Minibinder design against an RloB-like protein

The target was an RloB-like protein from Burkholderiales.

Target sequence: MPKQKIAIRHRVFIGCEGESERSYVALLQQLMGLRTRHHLIPELLNGGDHLANIESAKKALRKHNEQGRGKFVAKYVLLDSDQRGRNAQHDAECDRLARENDFRLIWQDPCHEALLLRHLDRCSNRRPPTTPVSEQQLVAEWPEYQKNFGRDNLGTRIDINALERVRRVEPVLGELLVLVGLVPN

Starting binder sequence: DEFDYSEFFEEEEVTDEEFNEEIEFIAEYGGAKNLVAFGKYLVRKSKKDNKEEKKTMLSYIKKILKLVEKQGDKKALKEMKKIVKEMKKIIAA

Predicted complex (target, then binder):
């Protein structure tokens, strides 16, 4: 059948290690509103570490291509950094696969909870050194927080103002936020 | 009230799967009213198309109708049924 030229939103690939990242991406889409030019396409990766997650992201791209949905204007992967530095060969292979597939890596240092913590008022400079400390500090600042929060719950504390604060300390996330119009360039 | 999608986006060749993804987005974030608006855009777009392209567009418009049926908005459903009939007339002419 002849293909049609139709106005559709530009697709942005977002690799998500777990459901918490997927809920965060759903919140970003909600904040972008109906008039956005972009559709964030979250992909659950469920890898055990950063290399496994990048391998899963590559597999997800292949599946999109096979299904005729392979066009993306940008590709990002949210990765926890807490396993980085333990195996130089794994780190190098992760970076190589990311470059080979044009994945931009948003390192959540050390974990997703630390990224969420930095969205909170007066917390953008928090640098918890480990995942357990990140979780402790997040709950201290956000007592209602639960890992299974969906976009509506996340939205009670994370709004456009939070994104404008966090973009200053999260360069690659900031790049995504600018691309999709959530913060000014 | 009616959003004109061609005003904000470049038109690109799309696959059926990309189209399906787009109308699911509109259903979730725009509801039945905006599904109807997208259907109206497709009818306007299709007027320049050849007959085979118009048949493809009708199949796309029918997909929008199915999503509108699921929304439960009776006014939007009536409008979308009229859009399908109009597209069939355009093809038959």
């Amino acid at each position: 059948m002849p293909k049609q030229k139709i106005a559709i939103r530009h697709r942005v690939f977002i690799g998500c290690e777990g459901e918490s990242e997927r809920s965060y991406v759903a919140l970003l889409q909600q904040l972008m509103g109906l008039r956005t030019r972009h559709h964030l396409i979250p992909e659950l990766l469920n890898g055990g570490d950063h290399l496994a997650n990048i391998e899963s992201a590559k597999k997800a791209l292949r599946k999109h291509n096979e299904q005729g949905r392979g066009k993306f204007v940008a590709k990002y992967v949210l990765l926890d950094s807490d396993q980085r530095g333990r195996n130089a060969q794994h780190d190098a292979e992760c970076d190589r696969l990311a470059r080979e597939n044009d994945f931009r890596l948003i390192w959540q240092d050390p974990c997703h909870e630390a990224l969420l913590l930095r969205h909170l008022d007066r917390c953008s400079n928090r640098r918890p050194p480990t995942t357990p400390v990140s979780e402790q500090q997040l709950v201290a600042e956000w007592p209602e927080y639960q890992k299974n929060f969906g976009r509506d719950n996340l939205g009670t504390r994370i709004d456009i103002n939070a994104l404008e604060r966090v973009r200053r300390v999260e360069p690659v996330l900031g790049e995504l936020l600018v691309l999709v119009g959530l913060v000014p360039n | 009230d009616e959003f004109d999608y061609s005003e904000f986006f470049e038109e690109e060749e799309v696959t059926d799967e990309e189209f399906n993804e787009e109308i699911e987005f509109i259903a979730e974030y725009g509801g039945a009213k905006n599904l109807v608006a997208f259907g109206k855009y497709l009818v306007r777009k299709s007027k320049k198309d050849n007959k085979e392209e118009k048949k493809t567009m009708l199949s796309y418009i029918k997909k929008i109708l199915k999503l509108v049926e699921k929304q439960g908005d009776k006014k939007a459903l009536k409008e979308m049924k009229k859009i399908v009939k109009e597209m069939k007339k355009i093809i038959a002419a």

All structures and effects described here were predicted, and none came from a binding measurement.

The first design, F25Q+Y29H+L42R, ranked far worse than the start. The binder's F25 had lain against target R9, Q29 and H39, its Y29 against target Q29 with a hydrogen bond to R151, and its L42 against target I6. The variant could not be placed reliably on the target. Making these nonpolar contacts polar or charged was a plausible cause, though no single replacement could be blamed.

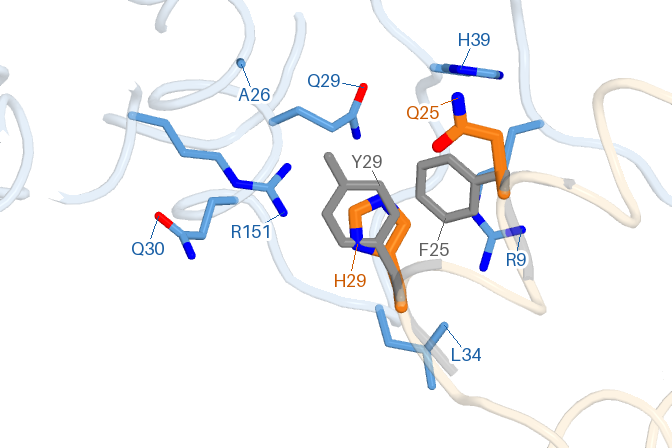
Y29H and F25Q laid onto the earlier pose near target R9, Q29, H39 and R151, with old side chains gray, new ones orange and target residues blue. Dashes in these pictures mark polar contacts in a single prediction; the text follows the consensus of the predictions, so the two can differ.

E13L left predicted affinity about level. Leucine in this binder loop touched target K3 and K5 just as glutamate had, so the negative charge seemed dispensable despite the nearby lysines. The start remained the incumbent.

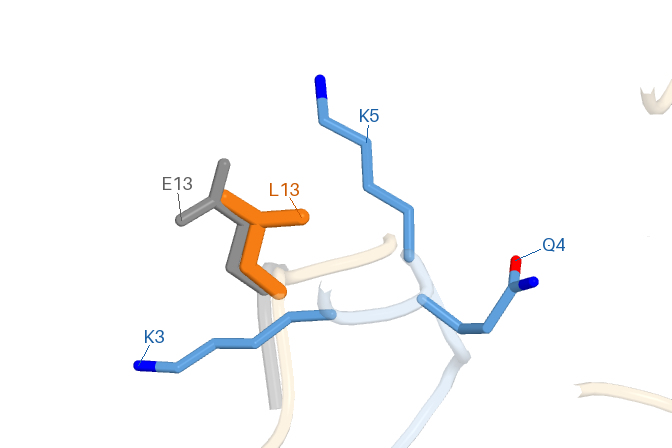
E13L beside target K3, Q4 and K5.

With M57L, predicted affinity rose, and this design became the incumbent. Both side chains rested on target Q4 from the binder's third helix, while binder K45 gained a hydrogen bond to that same glutamine. Leucine may have improved the local fit in this sequence.

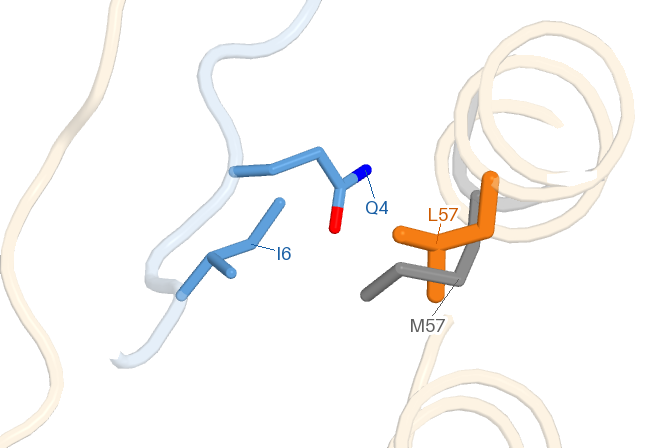
M57L beside target Q4 and I6.

L42Y was predicted to be harmful. The tyrosine, in the second helix, kept leucine's contact with target I6 and added a hydrogen bond to the backbone of target K5. However, binder E11 left target A7 and binder T15 left target G68, suggesting that making room for the ring disturbed the binder's loop.

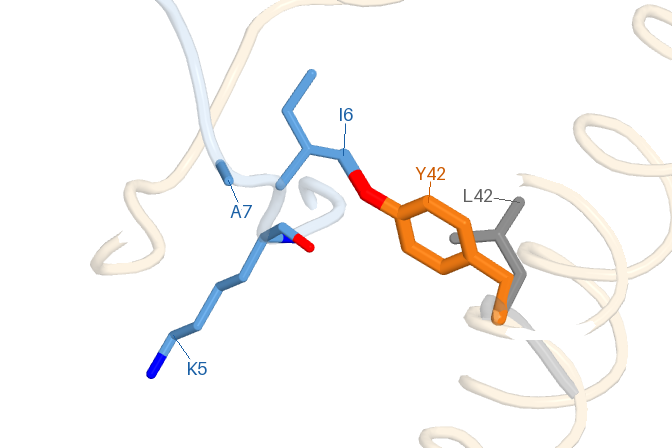
L42Y near target K5, I6 and A7, with the old binder laid onto the new pose.

F9Y+F19W+Y41R was expected to be a much weaker binder than the incumbent. Binder F9 had touched target A7, R9, T36 and R37, whereas tyrosine reached only R37. Binder W19 still met target I6, but R41 found no lasting partner, giving up tyrosine's packing and hydrogen bond at target A7. The loss of aromatic cover around that alanine probably contributed.

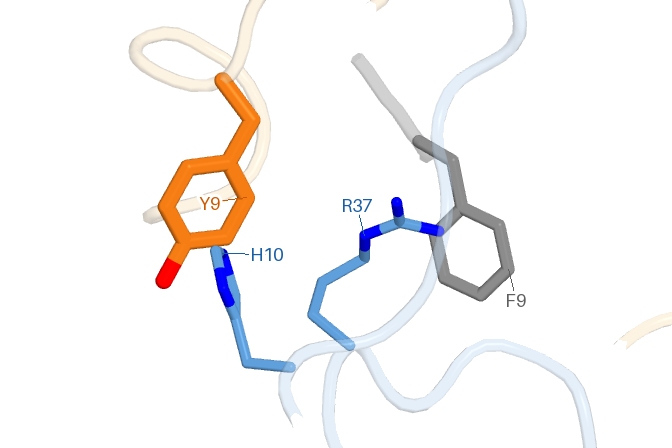
F9Y near target H10 and R37, with the old binder laid onto the new pose.

Predicted affinity fell with F3W+F9Q+E18W. In the binder's loop, W3 only grazed target L34 and R35, where phenylalanine had packed, and Q9 made no steady contact. In the first helix, W18 lay against target R11 instead of R69. A looser loop could explain the decline, but the replacements were not tested separately.

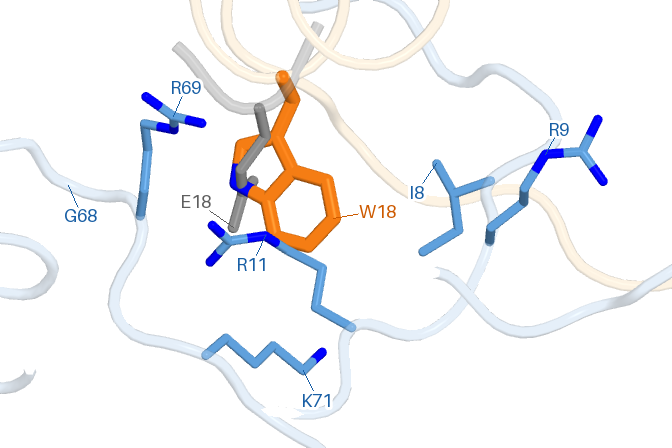
E18W among target I8, R11, R69 and K71.

E12I+E18Y+E21Q ranked worse than the incumbent. Binder I12 preserved the backbone pairing with target I6 and reached I8, and binder Y18 spread over target I8, R11 and G70 while bonding to the backbone of R9. Binder Q21, meanwhile, lost glutamate's salt bridges to target R11 and R69. These mixed changes offered no clear cause.

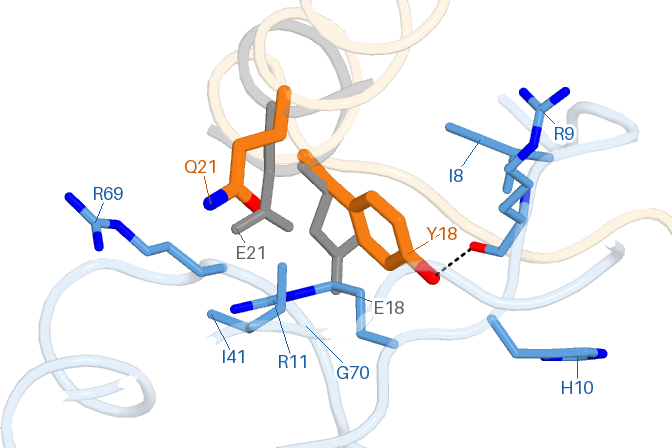
E18Y and E21Q near target I8, R9, R11 and R69.

F3I+E12Q+E21G was expected to be a stronger binder and became the incumbent, with M57L carried along. Binder I3 kept the contacts with target L34 and R35. Binder Q12 stayed paired with the backbone of target I6, settled against I8, and added hydrogen bonds to the I8 backbone and to K71. Binder G21 gave up the salt bridges to target R11 and R69, so these were apparently not essential. The glutamine's new bonds were the likeliest source of the gain, although it was not tested alone.

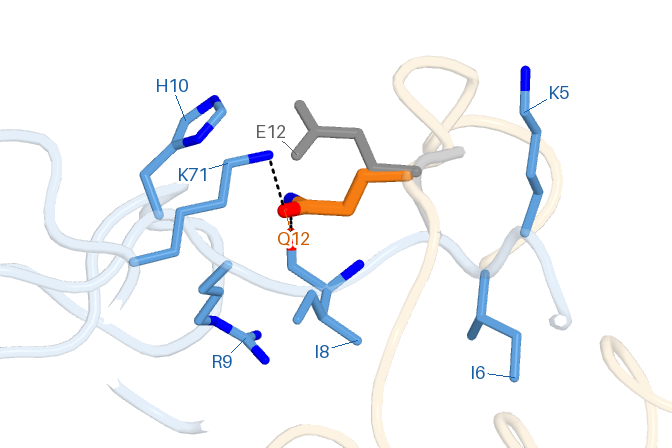
E12Q among target I6, I8, H10 and K71.

Predicted affinity dropped steeply with E22V+F25D+G30M, all in the first helix. Binder V22 still touched target I8 but lost both the salt bridge to R9 and the hydrogen bond to its backbone. Binder D25 paired with target R11 and R69 while abandoning the ring's contacts with target R9 and Q29, and binder M30 reached target R9 and H39. The new contacts seemed a poor trade, especially as binder Q12 also lost its bonds to target I8 and K71.

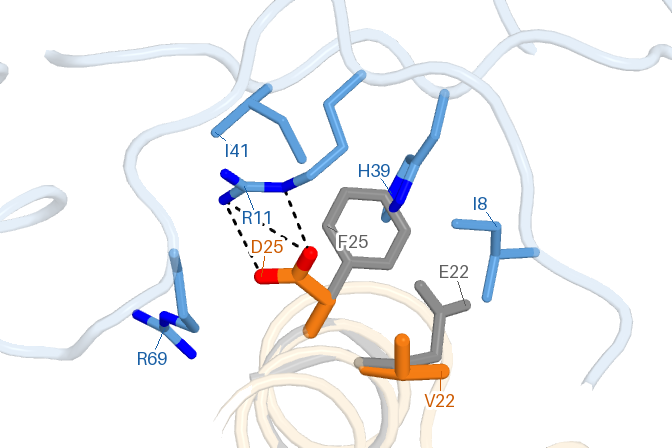
F25D and E22V near target I8, R11, H39 and R69, with the old binder laid onto the new pose.

D1S+Y29Q+T56V was predicted to be harmless but brought no gain, so the incumbent stayed. Binder position 1 remained marginal, and V56 met target Q4 as threonine had. Glutamine at binder position 29 only brushed the target, and both tyrosine's hydrogen bond and binder E28's salt bridge to target R151 disappeared. That edge of the interface therefore appeared to matter little.

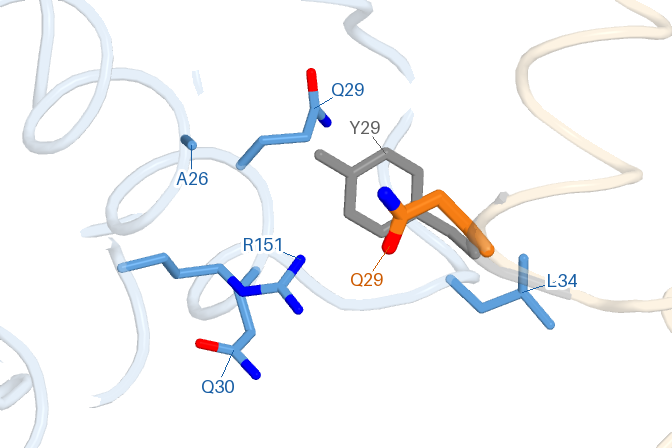
Y29Q near target Q29, L34 and R151.

M87I ranked about the same as the incumbent and was not kept. Neither side chain at this fourth-helix position stayed in contact with the target, consistent with a neutral swap of hydrophobic residues.

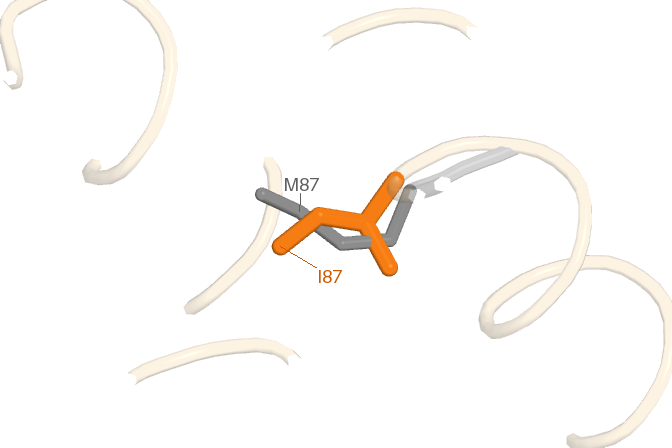
M87I, with no target residue near enough to be drawn.

F8E+Q12E+D49L was predicted to be very harmful. Binder E8 lost the ring's hold on target A7 and R37. Binder E12 kept the backbone pairing with target I6 but not the hydrogen bonds to I8 and K71; unlike glutamine, a charged glutamate side chain cannot donate a hydrogen bond. Binder position 49 hardly reached target Q4 in either form, which made the first two replacements the likelier causes.

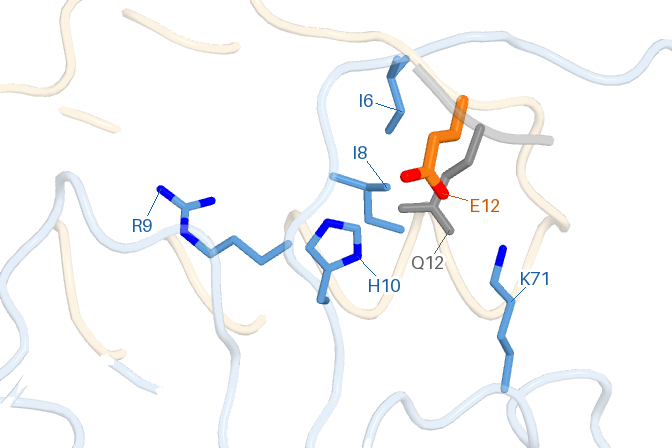
Q12E among target I6, I8, H10 and K71.

N34P ranked far worse. Proline lay against target L34, which asparagine had only skimmed, but binder Q12 lost its bond to target K71, binder E13 its contact with target K5, and binder T15 its bond to target G68. Proline restricts the backbone and lacks an amide hydrogen, so it may have distorted the second helix and shifted the interface.

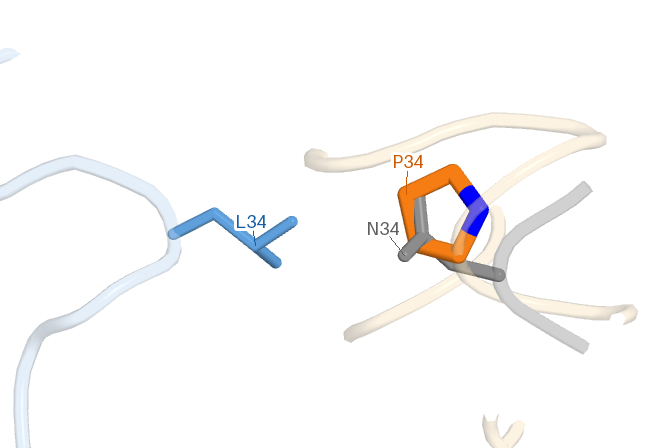
N34P beside target L34.

A large fall in predicted affinity followed F19Y+F25L+T56H. Binder Y19 and L25 kept the same target partners as the phenylalanines, while H56 touched target P2 in place of Q4. Hydrogen bonds from binder Q12, T15 and K45 to target K71, G68 and Q4, respectively, were lost. Altered side-chain shapes may have unsettled the fit, but the contacts did not single out one replacement.

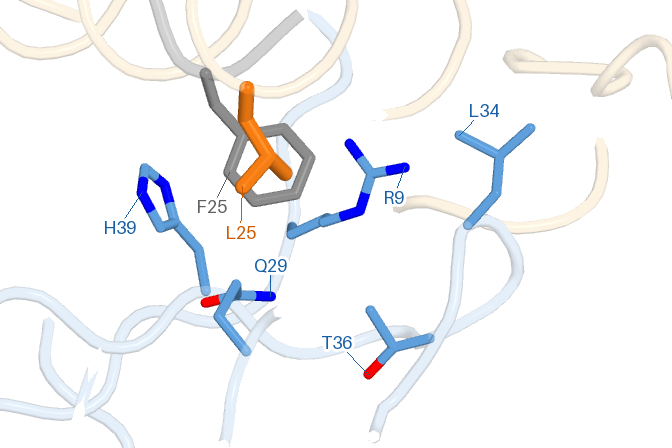
F25L near target R9, Q29 and H39.

E22R was expected to be a far weaker binder. The glutamate had formed a salt bridge with target R9 and a hydrogen bond to its backbone. Arginine touched target I6 and I8 and bonded to the backbone of A7, but it placed a positive charge beside R9, and binder Q12 lost its bonds to target I8 and K71. Losing the attraction to the target arginine, with repulsion added, probably drove the decline.

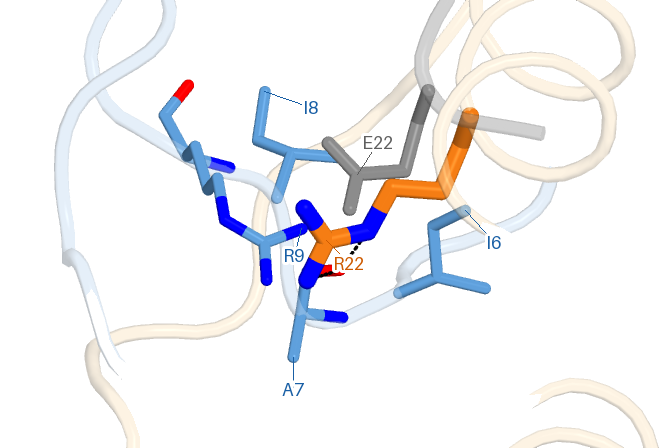
E22R beside target I6, A7, I8 and R9.

The reversal L57M made little difference to predicted affinity, and the incumbent kept leucine. Methionine still rested on target Q4, although binder K45 lost its hydrogen bond there and binder I3 left target R35. Leucine's earlier advantage thus seemed to depend on the surrounding sequence, and the lysine's bond alone could not account for it.

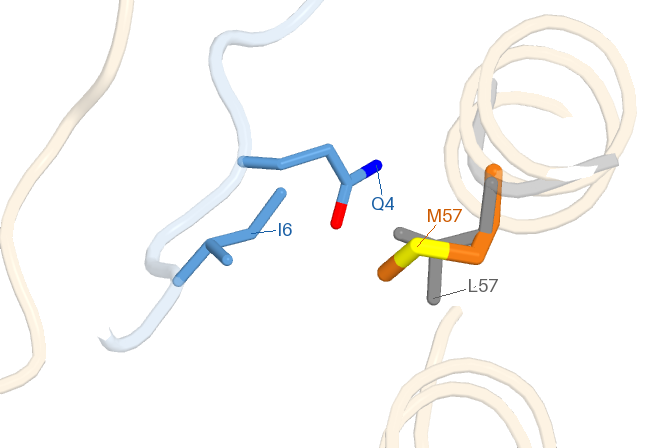
L57M beside target Q4 and I6.

E11D+N34W+F38I ranked much worse than the incumbent. Binder D11 stayed on target K5 and I6 and exchanged packing on A7 for a bond to its backbone. In the second helix, W34 leaned on target L34, and I38 lost phenylalanine's faint contact with target I6 and A7. Binder I3 came away from target L34 and R35, and binder Q12 stopped packing against target I8, hinting at a rearranged loop without showing which replacement was responsible.

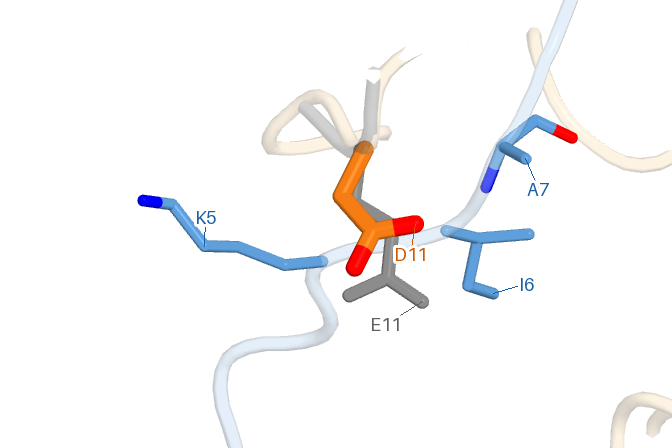
E11D beside target K5, I6 and A7.

The best design overall was the starting binder with F3I+E12Q+E21G+M57L. It ranked better than the start, and its interface was predicted with confidence.

Final binder sequence: DEIDYSEFFEEQEVTDEEFNGEIEFIAEYGGAKNLVAFGKYLVRKSKKDNKEEKKTLLSYIKKILKLVEKQGDKKALKEMKKIVKEMKKIIAA

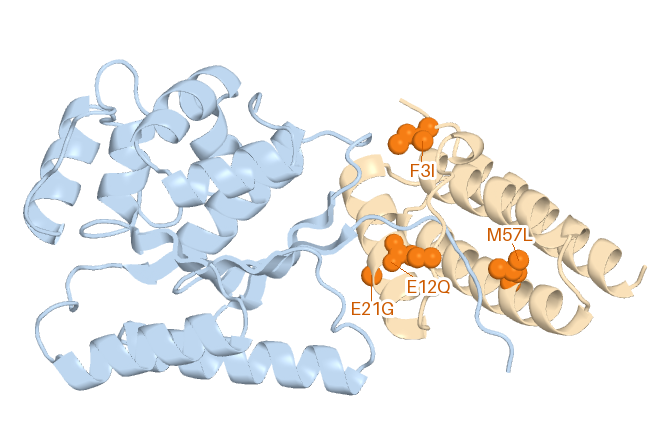
The final complex, with the target pale blue, the binder pale orange and side chains that differ from the start as orange spheres.

The predictions favored a binder that followed the target's stretch from Q4 to R9, with binder positions 12 and 14 pairing backbone to backbone with target I6 and Q4. Glutamine was favored at binder position 12, where it also bonded to target I8 and K71, though that evidence came from combined replacements. Binder position 22 called for an acidic side chain facing target R9. Around these, the best design kept nonpolar contacts: binder F8 and Y41 on target A7, binder F19 and L42 on target I6, binder F25 across target R9, Q29 and H39, and binder L57 on target Q4, where methionine did about as well in the final sequence.

The predictions tolerated the replacements tried at binder positions 1, 13 and 87, and the loss of salt bridges from binder E21 and E28. They most directly disfavored arginine at binder position 22, proline at 34 and the bulkier tyrosine at 42. Designs that put polar or charged residues in place of binder F8, F9, F25 or Y41 also ranked worse, always alongside other replacements, so the predictions favored leaving those rings in place.